Researcher: The site centres on a proline at the end of a target strand, just before a loop carrying lysine and leucine. The target is the KEOPS complex Pcc1-like subunit from Halobacteria, and the binder is an 89-residue minibinder. All structures and binding outcomes here are computational predictions, evaluated in silico rather than measured.

Target sequence: MAITSDNDPEPTTTAVVTIRIPCDTDSDLVTNAEERLSRAEDIDTVTIDDLHGIAPKLSATTITVGITIRWTTTMTDAQVRRRLAEVPGLESIKRIG

Starting binder: PPIYEYYVIYFDKDGILLDYMRAENGPKDILKGKTEDTEYILLVRFNMNTDDPPVLTWYDGNGNEIEVDLSQINARSLGRAIVEIKKLQ

Computed backbone of the complex, before any changes:
């Protein structure tokens, strides 16, 4: 019996990441983080689900956010880490999944 | 000697931004801008001599120091508030 489900989501990843955002932005920090995350290849959409931490400094602010990414294709954990590591300002990946 | 600047940010029960201001007298000013809707108050102390992270202190609407789970705070509201207080610097 083949097991397929029309209810299965698109290839998606949940993660917790820390992003550094320069102080000269006019957009709110969440919108800026979304734009930065969207620059990774193979992302269809990204949603910031919640805020885990914030560290405003004089020159930049780092935020730690829970995110959900819908990819244009199925991704392994290693591929996800590679794509996220190339996000401008990304400091760390605290968790995937 | 360190030069501190203080800012205070007010949030309602849903963690939505209500207001913000410079707190000229530090913690003594945390209640000056509150309204009847204020549930969470964030005091931000910058050391203007360094690029160290500021000290963040949370208070309830009555001015009691508390610990806040950031899930109680709207992420976009907090992100907006930080951008706005930086403009006051």
């Amino acid at each position: 019996m083949a097991i397929t489900s029309d209810n299965d989501p698109e290839p998606t990843t949940t993660a917790v990441v820390t992003i550094r955002i320069p102080c000269d932005t006019d957009s709110d920090l969440v919108t800026n983080a979304e734009e930065r995350l969207s620059r990774a290849e193979d992302i269809d959409t990204v949603t910031i689900d919640d805020l885990h931490g914030i560290a405003p400094k004089l020159s930049a602010t780092t935020i730690t956010v829970g995110i959900t990414i819908r990819w244009t294709t199925t991704m392994t954990d290693a591929q996800v880490r590679r794509r996220l590591a190339e996000v401008p300002g990304l400091e760390s990946i605290k968790r995937i999944g | 000697p360190p030069i501190y600047e203080y800012y205070v940010i007010y949030f309602d029960k849903d963690g939505i931004l209500l207001d913000y201001m410079r707190a000229e007298n530090g913690p003594k000013d945390i209640l000056k801008g509150k309204t009847e809707d204020t549930e969470y108050i964030l005091l931000v102390r910058f050391n203007m001599n360094t690029d160290d992270p500021p000290v963040l202190t949370w208070y309830d609407g009555n001015g009691n120091e508390i610990e806040v789970d950031l899930s109680q705070i709207n992420a976009r509201s907090l992100g907006r508030a930080i951008v706005e207080i930086k403009k006051l610097q």

How do they meet?

Modeller: The binder's third strand and the following loop cover that proline, target P56, and its neighbours K57 and L58. The binder's second helix lies across target L29, L51 and I54, beside the acidic D28 and E34.

Researcher: The first step is R to V at position 76, in the binder's second helix. The arginine forms salt bridges with target D28 and E34, hydrogen-bonds to T31 and touches V30. What happens?

Modeller: The variant scores below the starting design, which remains the incumbent, the design each new mutation builds on. No reliable pose emerges. A short side chain with little liking for helices may suit this spot poorly.

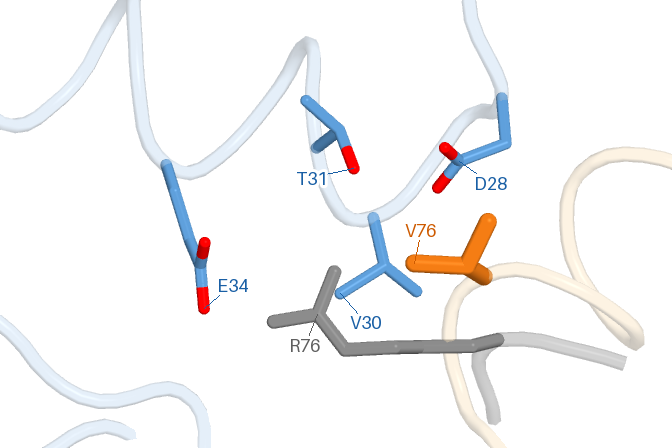
R to V at position 76 near target D28, V30, T31 and E34, with the old side chain gray, the new one orange and target residues blue. These views use one predicted model apiece and draw its polar contacts as dashes; some don't hold up in repeat predictions, and the text doesn't count them.

Researcher: Next come P to T at position 53 and G to R at position 79. The loop proline rests on target K57, while the helix glycine grazes D28 and L29.

Modeller: The pair scores far below the incumbent and cannot be placed confidently. Arginine may crowd the helix against the target, but either mutation could be responsible.

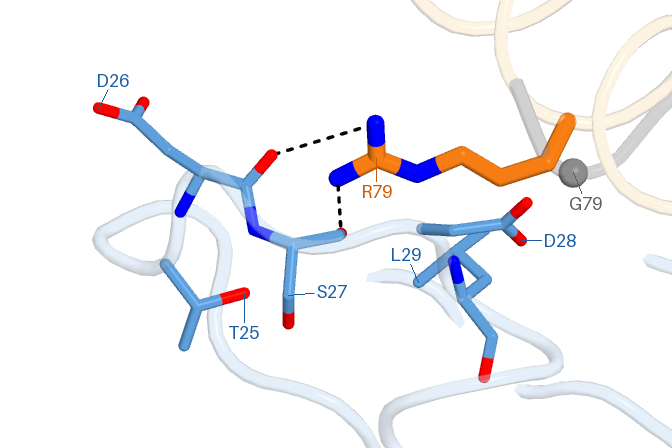
G to R at position 79, with target residues T25 through L29.

Researcher: What about D to F at position 51? This loop aspartate touches target K57 and hydrogen-bonds to the L58 backbone.

Modeller: It is predicted to bind more weakly. The pose is uncertain, but a phenyl ring cannot offer a carboxylate's hydrogen bonds, which may explain the loss.

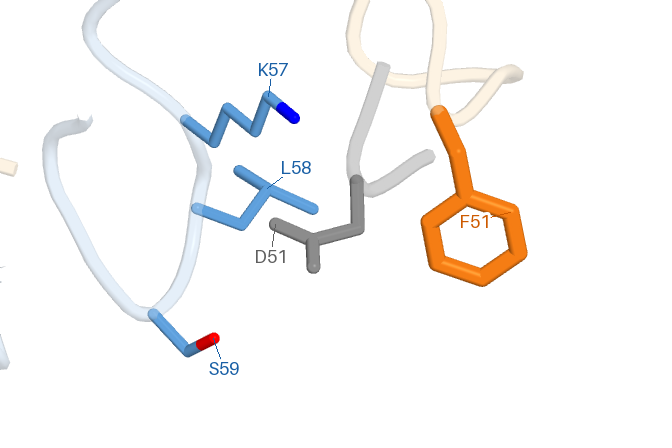
D to F at position 51, beside target K57, L58 and S59.

Researcher: And F to Y at position 46, where the third strand meets target P56 and L58?

Modeller: That scores far above the starting design and becomes the incumbent. Tyrosine keeps both contacts, adds target K57 and hydrogen-bonds to the P56 backbone. Binder D51 also reaches target S59, while binder I82 loses target I54. The new hydrogen bond plausibly helps in this setting.

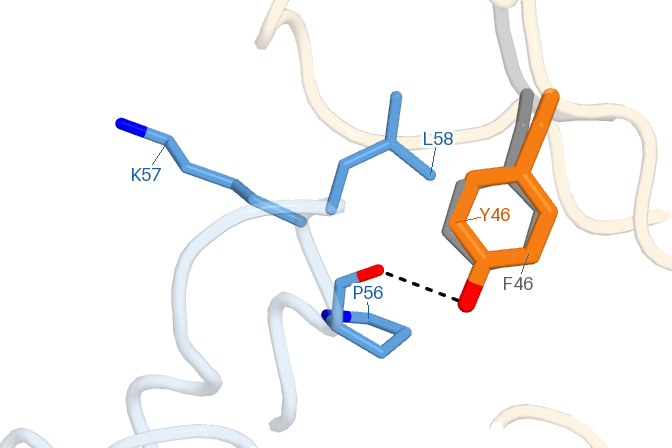
F to Y at position 46, with target P56, K57 and L58.

Researcher: Now E to K at position 39 comes with P to A at position 54. The strand glutamate has no steady target contact, and the loop proline lies against target P56.

Modeller: The design is predicted to bind more tightly, so both mutations carry forward. Binder K39 still has no steady partner. Binder A54 keeps the contact with target P56 and adds a backbone-to-backbone hydrogen bond, and binder L56 now touches that proline too. Binder Y46 loses its hydrogen bond, and D51 its packing against target S59. Alanine supplies the backbone NH that proline lacks, a likely explanation, though the mutations are not separated.

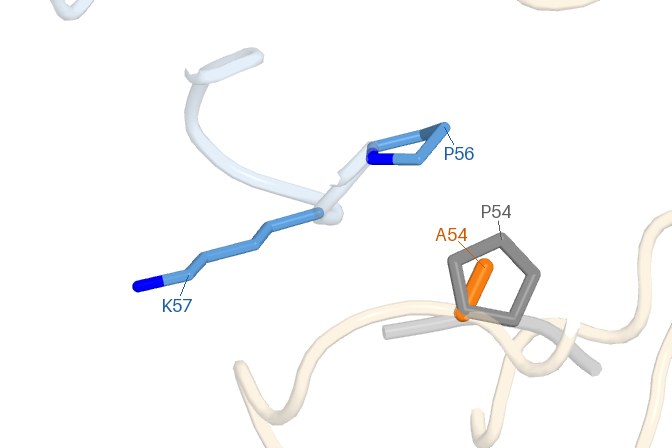
P to A at position 54, beside target P56 and K57.

Researcher: What does reversing the earlier mutation do, Y to F at position 46? The tyrosine currently touches target P56, K57 and L58.

Modeller: It scores level with the incumbent, so tyrosine stays. Phenylalanine keeps those contacts, and binder D51 regains its packing against target S59. With its hydrogen bond already gone, the hydroxyl apparently adds little.

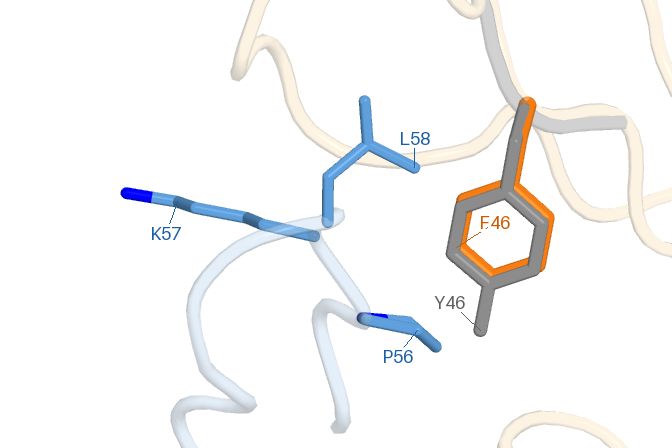
Y to F at position 46, near target P56, K57 and L58.

Researcher: Then P to H at position 53, the loop residue resting on target K57?

Modeller: Predicted binding is about the same, and proline is retained. Histidine touches target A55 as well as K57, so the proline ring itself seems unnecessary.

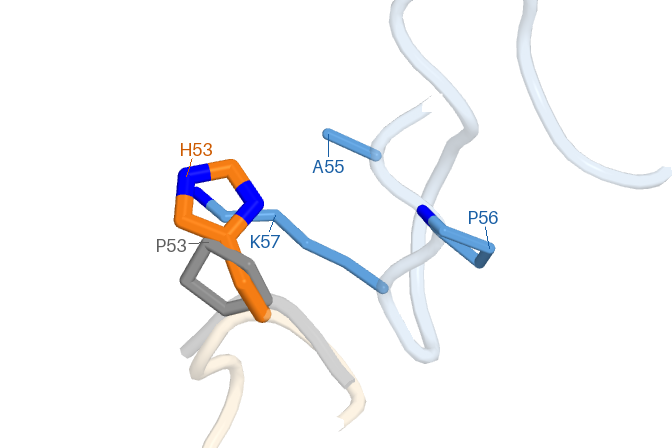
P to H at position 53, with target A55, P56 and K57.

Researcher: The next step pairs P to I at position 53 with I to L at position 82. The proline contacts target K57, and the helix isoleucine contacts L29, I54 and P56.

Modeller: This falls far below the incumbent, with no dependable pose. Isoleucine might distort the loop, or leucine's different branching might fit the hydrophobic patch badly. The two effects cannot be told apart.

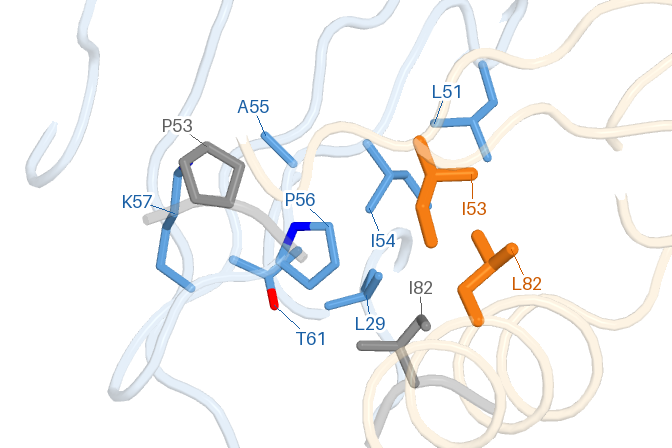
I to L at position 82 and P to I at position 53, with target residues including L29, I54, P56 and K57.

Researcher: How about L to Y at position 56 with L to K at position 78? The first leucine, on the fourth strand, touches target P56. The second, on the helix, touches target I54.

Modeller: Together they are predicted to bind much more weakly. The tyrosine contacts target I54 and P56, and the lysine L51 and I54. Binder R76 gains a salt bridge to target D28, while binder L70 loses target L51. A charge against hydrophobic side chains is probably costly, although the larger ring could contribute.

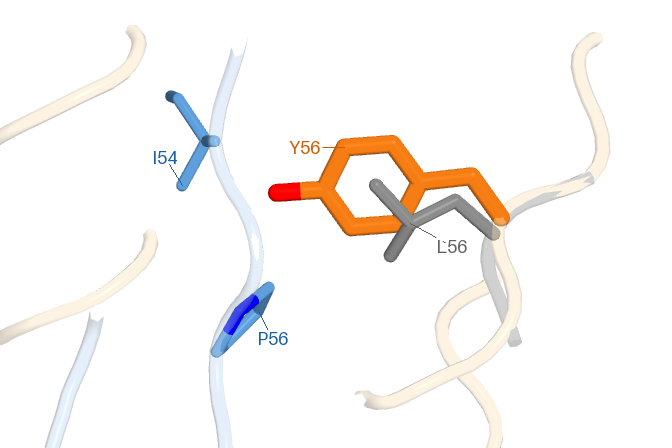
L to Y at position 56, beside target I54 and P56.

Researcher: And T to N at position 50, a loop residue that only brushes target L58?

Modeller: It ties with the incumbent and is not kept. Asparagine brushes the same leucine, which suggests a peripheral position.

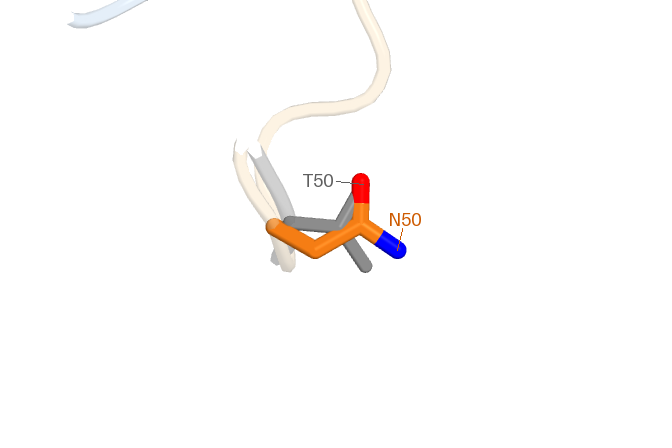
T to N at position 50, with no target residue near enough to draw.

Researcher: What follows from Y to E at position 46, replacing the ring that lies on target P56, K57 and L58?

Modeller: The prediction hardly moves, and tyrosine stays. Glutamate only grazes target K57 and L58, and binder K86 loses its hydrogen bond to the target L58 backbone. The contacts do not explain why this is tolerated.

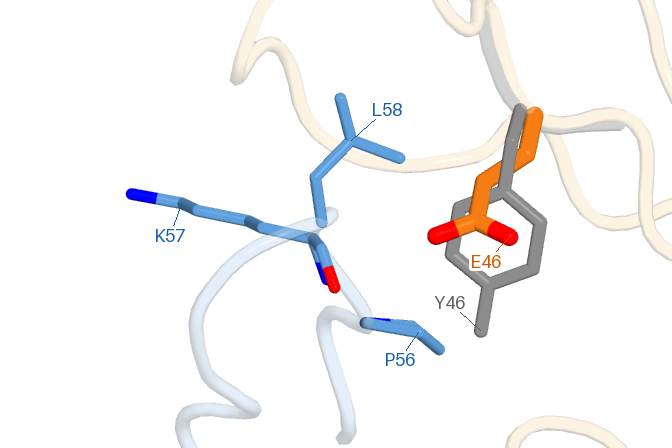
Y to E at position 46, with target P56, K57 and L58.

Researcher: Next is I to Y at position 82, the helix residue against target L29, I54 and P56.

Modeller: That scores below the incumbent. Tyrosine keeps target I54 and P56 but loses L29, and binder L78 loses target I54. The tyrosine's hydroxyl may be poorly accommodated in these nonpolar surroundings.

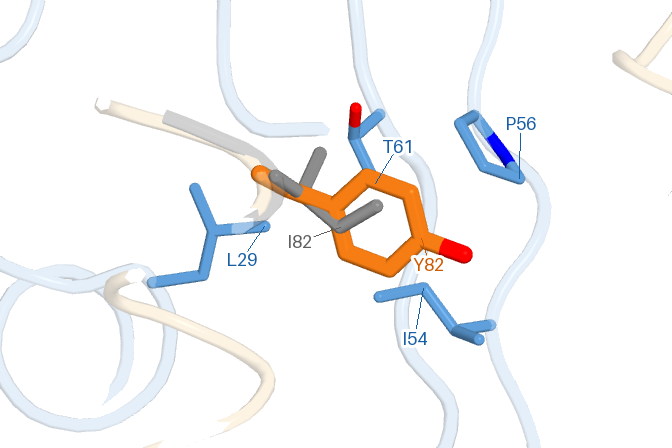
I to Y at position 82, near target L29, I54, P56 and T61.

Researcher: What about D to E at position 52 with L to I at position 78? The loop aspartate skims target P56 and K57, and the leucine sits against I54.

Modeller: The pair scores about even, leaving the incumbent in place. Both replacements keep the same contacts, presumably because each preserves its predecessor's chemistry.

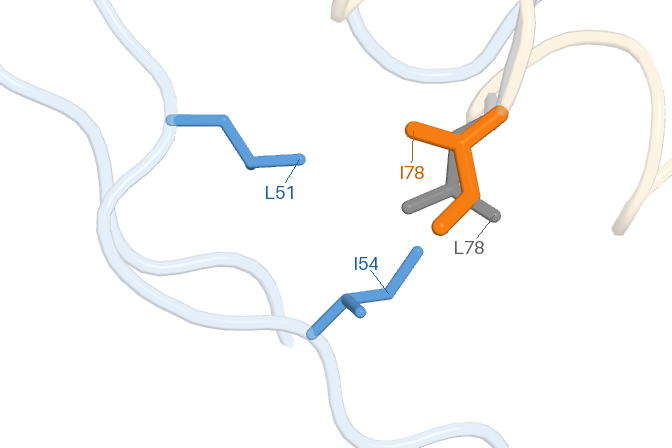
L to I at position 78, beside target L51 and I54.

Researcher: Now R to I at position 76. In the incumbent, the arginine touches target D28 and V30, hydrogen-bonds to T31 and forms a salt bridge with E34.

Modeller: Predicted binding is essentially unchanged, and arginine stays. Isoleucine keeps only target V30, so the polar contacts appear dispensable here. Valine's earlier loss could reflect its smaller size or the different design it enters.

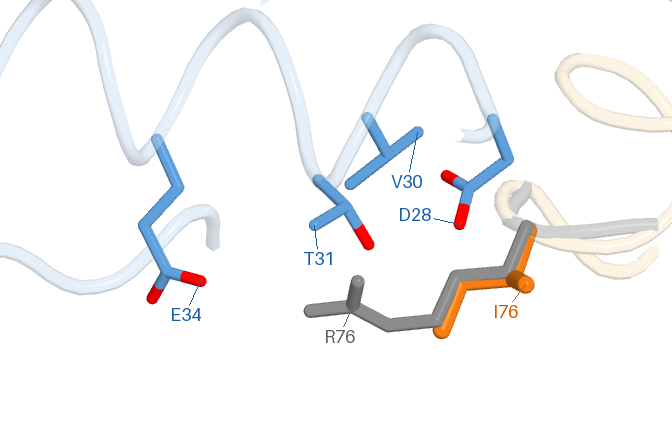
R to I at position 76, with target D28, V30, T31 and E34.

Researcher: And R to K at position 76 with G to S at position 79? The arginine has those same partners, and the glycine lightly touches target D28 and L29.

Modeller: This scores on a par with the incumbent and is not adopted. Lysine touches target D28 and V30 without bonding to T31 or E34. Serine rests on target L29 and hydrogen-bonds to D28 and the backbones of L29 and V30. Gains may offset losses, or both may be minor.

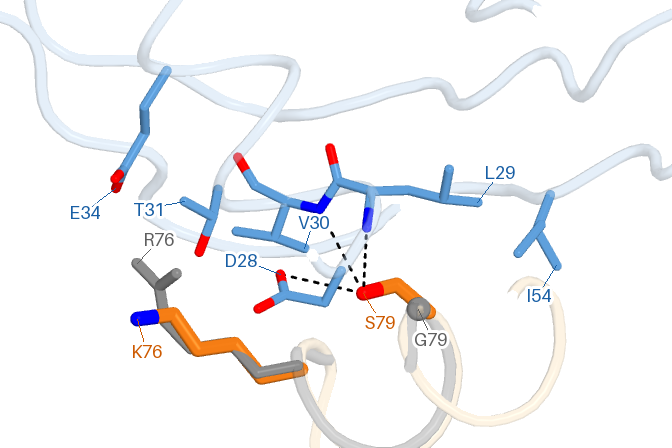
R to K at position 76 and G to S at position 79, with target residues including D28, L29, V30 and E34.

Researcher: Then A to R at position 54 with Q to M at position 89. The alanine touches target P56 and shares a backbone hydrogen bond with it. The terminal glutamine just reaches target L58.

Modeller: The variant is predicted to bind far more weakly. Arginine contacts target A55 and P56 without the backbone bond, methionine lies against L58, and binder P53 loses target K57. A displaced loop is a plausible cause, but the methionine cannot be cleared.

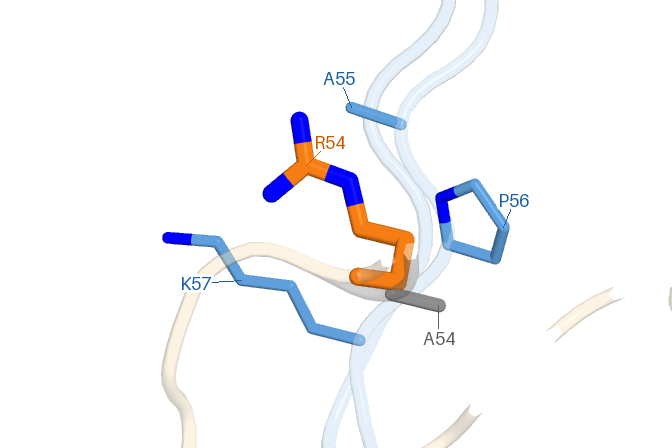
A to R at position 54, near target A55, P56 and K57.

Researcher: How does I to F at position 82 fare, given isoleucine's contacts with target L29, I54 and P56?

Modeller: It roughly matches the incumbent, which stays. As with tyrosine, the ring keeps target I54 and P56 but loses L29, and binder L78 loses target I54. Binder V83 also gains target D28. The comparison suggests that tyrosine's cost comes from its hydroxyl more than its bulk.

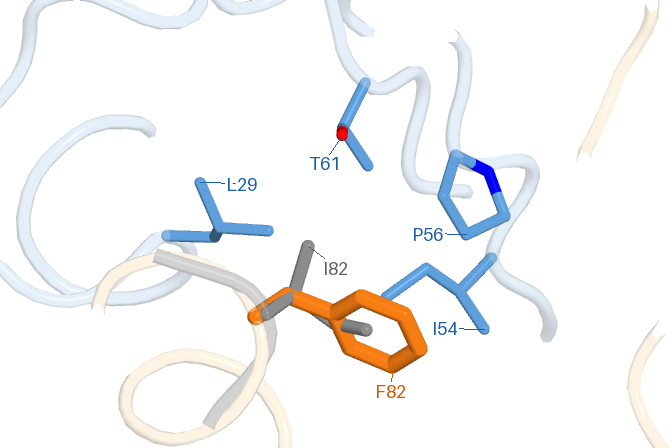
I to F at position 82, with target L29, I54, P56 and T61.

Researcher: What of P to T at position 53 with G to I at position 79? The proline meets target K57, and the glycine grazes D28 and L29.

Modeller: They score far below the incumbent. Threonine touches target A55 instead, and isoleucine reaches L29, V30, L51 and I63. However, binder R76 loses its hydrogen bond to target T31, and binder R80 loses target D26 and D28. Bulk at position 79 may shift the helix, though both pairs with a large residue there also contain this threonine.

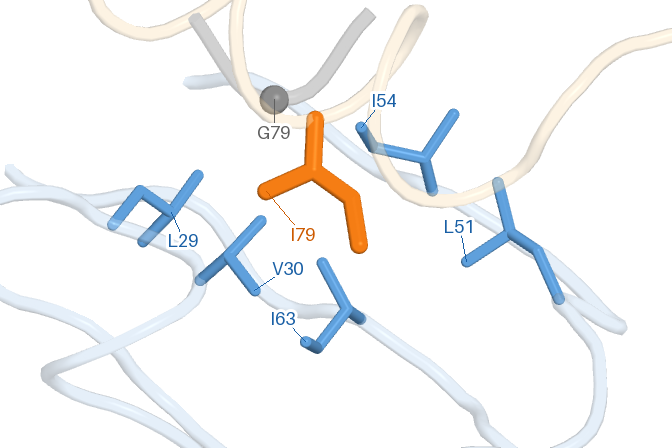
G to I at position 79, among target L29, V30, L51, I54 and I63.

Researcher: And D to E at position 51? The aspartate now touches target K57 and hydrogen-bonds to S59 and the backbones of L58 and S59.

Modeller: There is no clear predicted change, so aspartate stays. Glutamate keeps only the bonds to target S59, while binder P53 gains target A55. A longer acid seems to serve equally well.

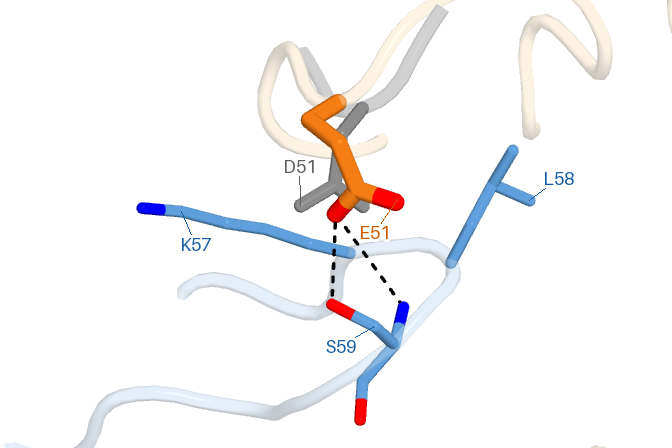
D to E at position 51, beside target K57, L58 and S59.

Researcher: Which design is best overall?

Modeller: The one combining F to Y at position 46, E to K at position 39 and P to A at position 54. It scores far above the start, with a confidently predicted interface.

Final binder: PPIYEYYVIYFDKDGILLDYMRAENGPKDILKGKTEDTKYILLVRYNMNTDDPAVLTWYDGNGNEIEVDLSQINARSLGRAIVEIKKLQ

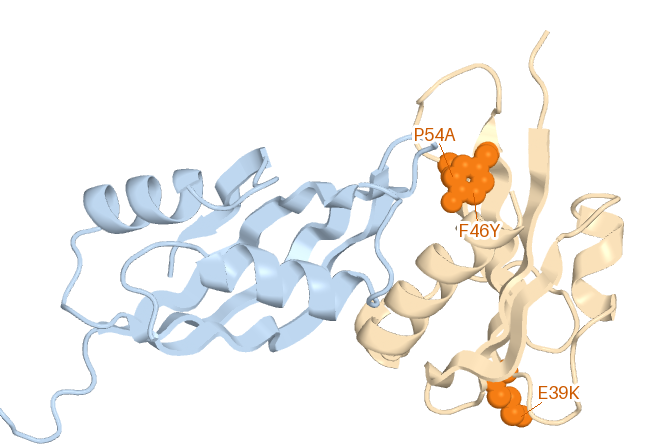
The final complex, with the target pale blue, the binder pale orange and side chains that differ from the start as orange spheres.

Researcher: What does this target want from a binder?

Modeller: The predictions favor hydrogen bonds to the target backbone from P56 to S59. On the binder, that suggests a small residue with a free backbone NH at position 54 and an acid rather than phenylalanine at 51. Tyrosine at 46 helps greatly at first, but is replaceable once positions 39 and 54 change.

Over target L29, I54 and P56, they favor nonpolar binder side chains: leucine or isoleucine at 78, and isoleucine or phenylalanine rather than tyrosine at 82. Binder position 76 accepts arginine, isoleucine or, alongside serine at 79, lysine, while valine hurts the starting design. Bulk at 54, 56 or 79, charge at 78, leucine at 82 and threonine or isoleucine at 53 all look worth avoiding, although those warnings rest on paired mutations.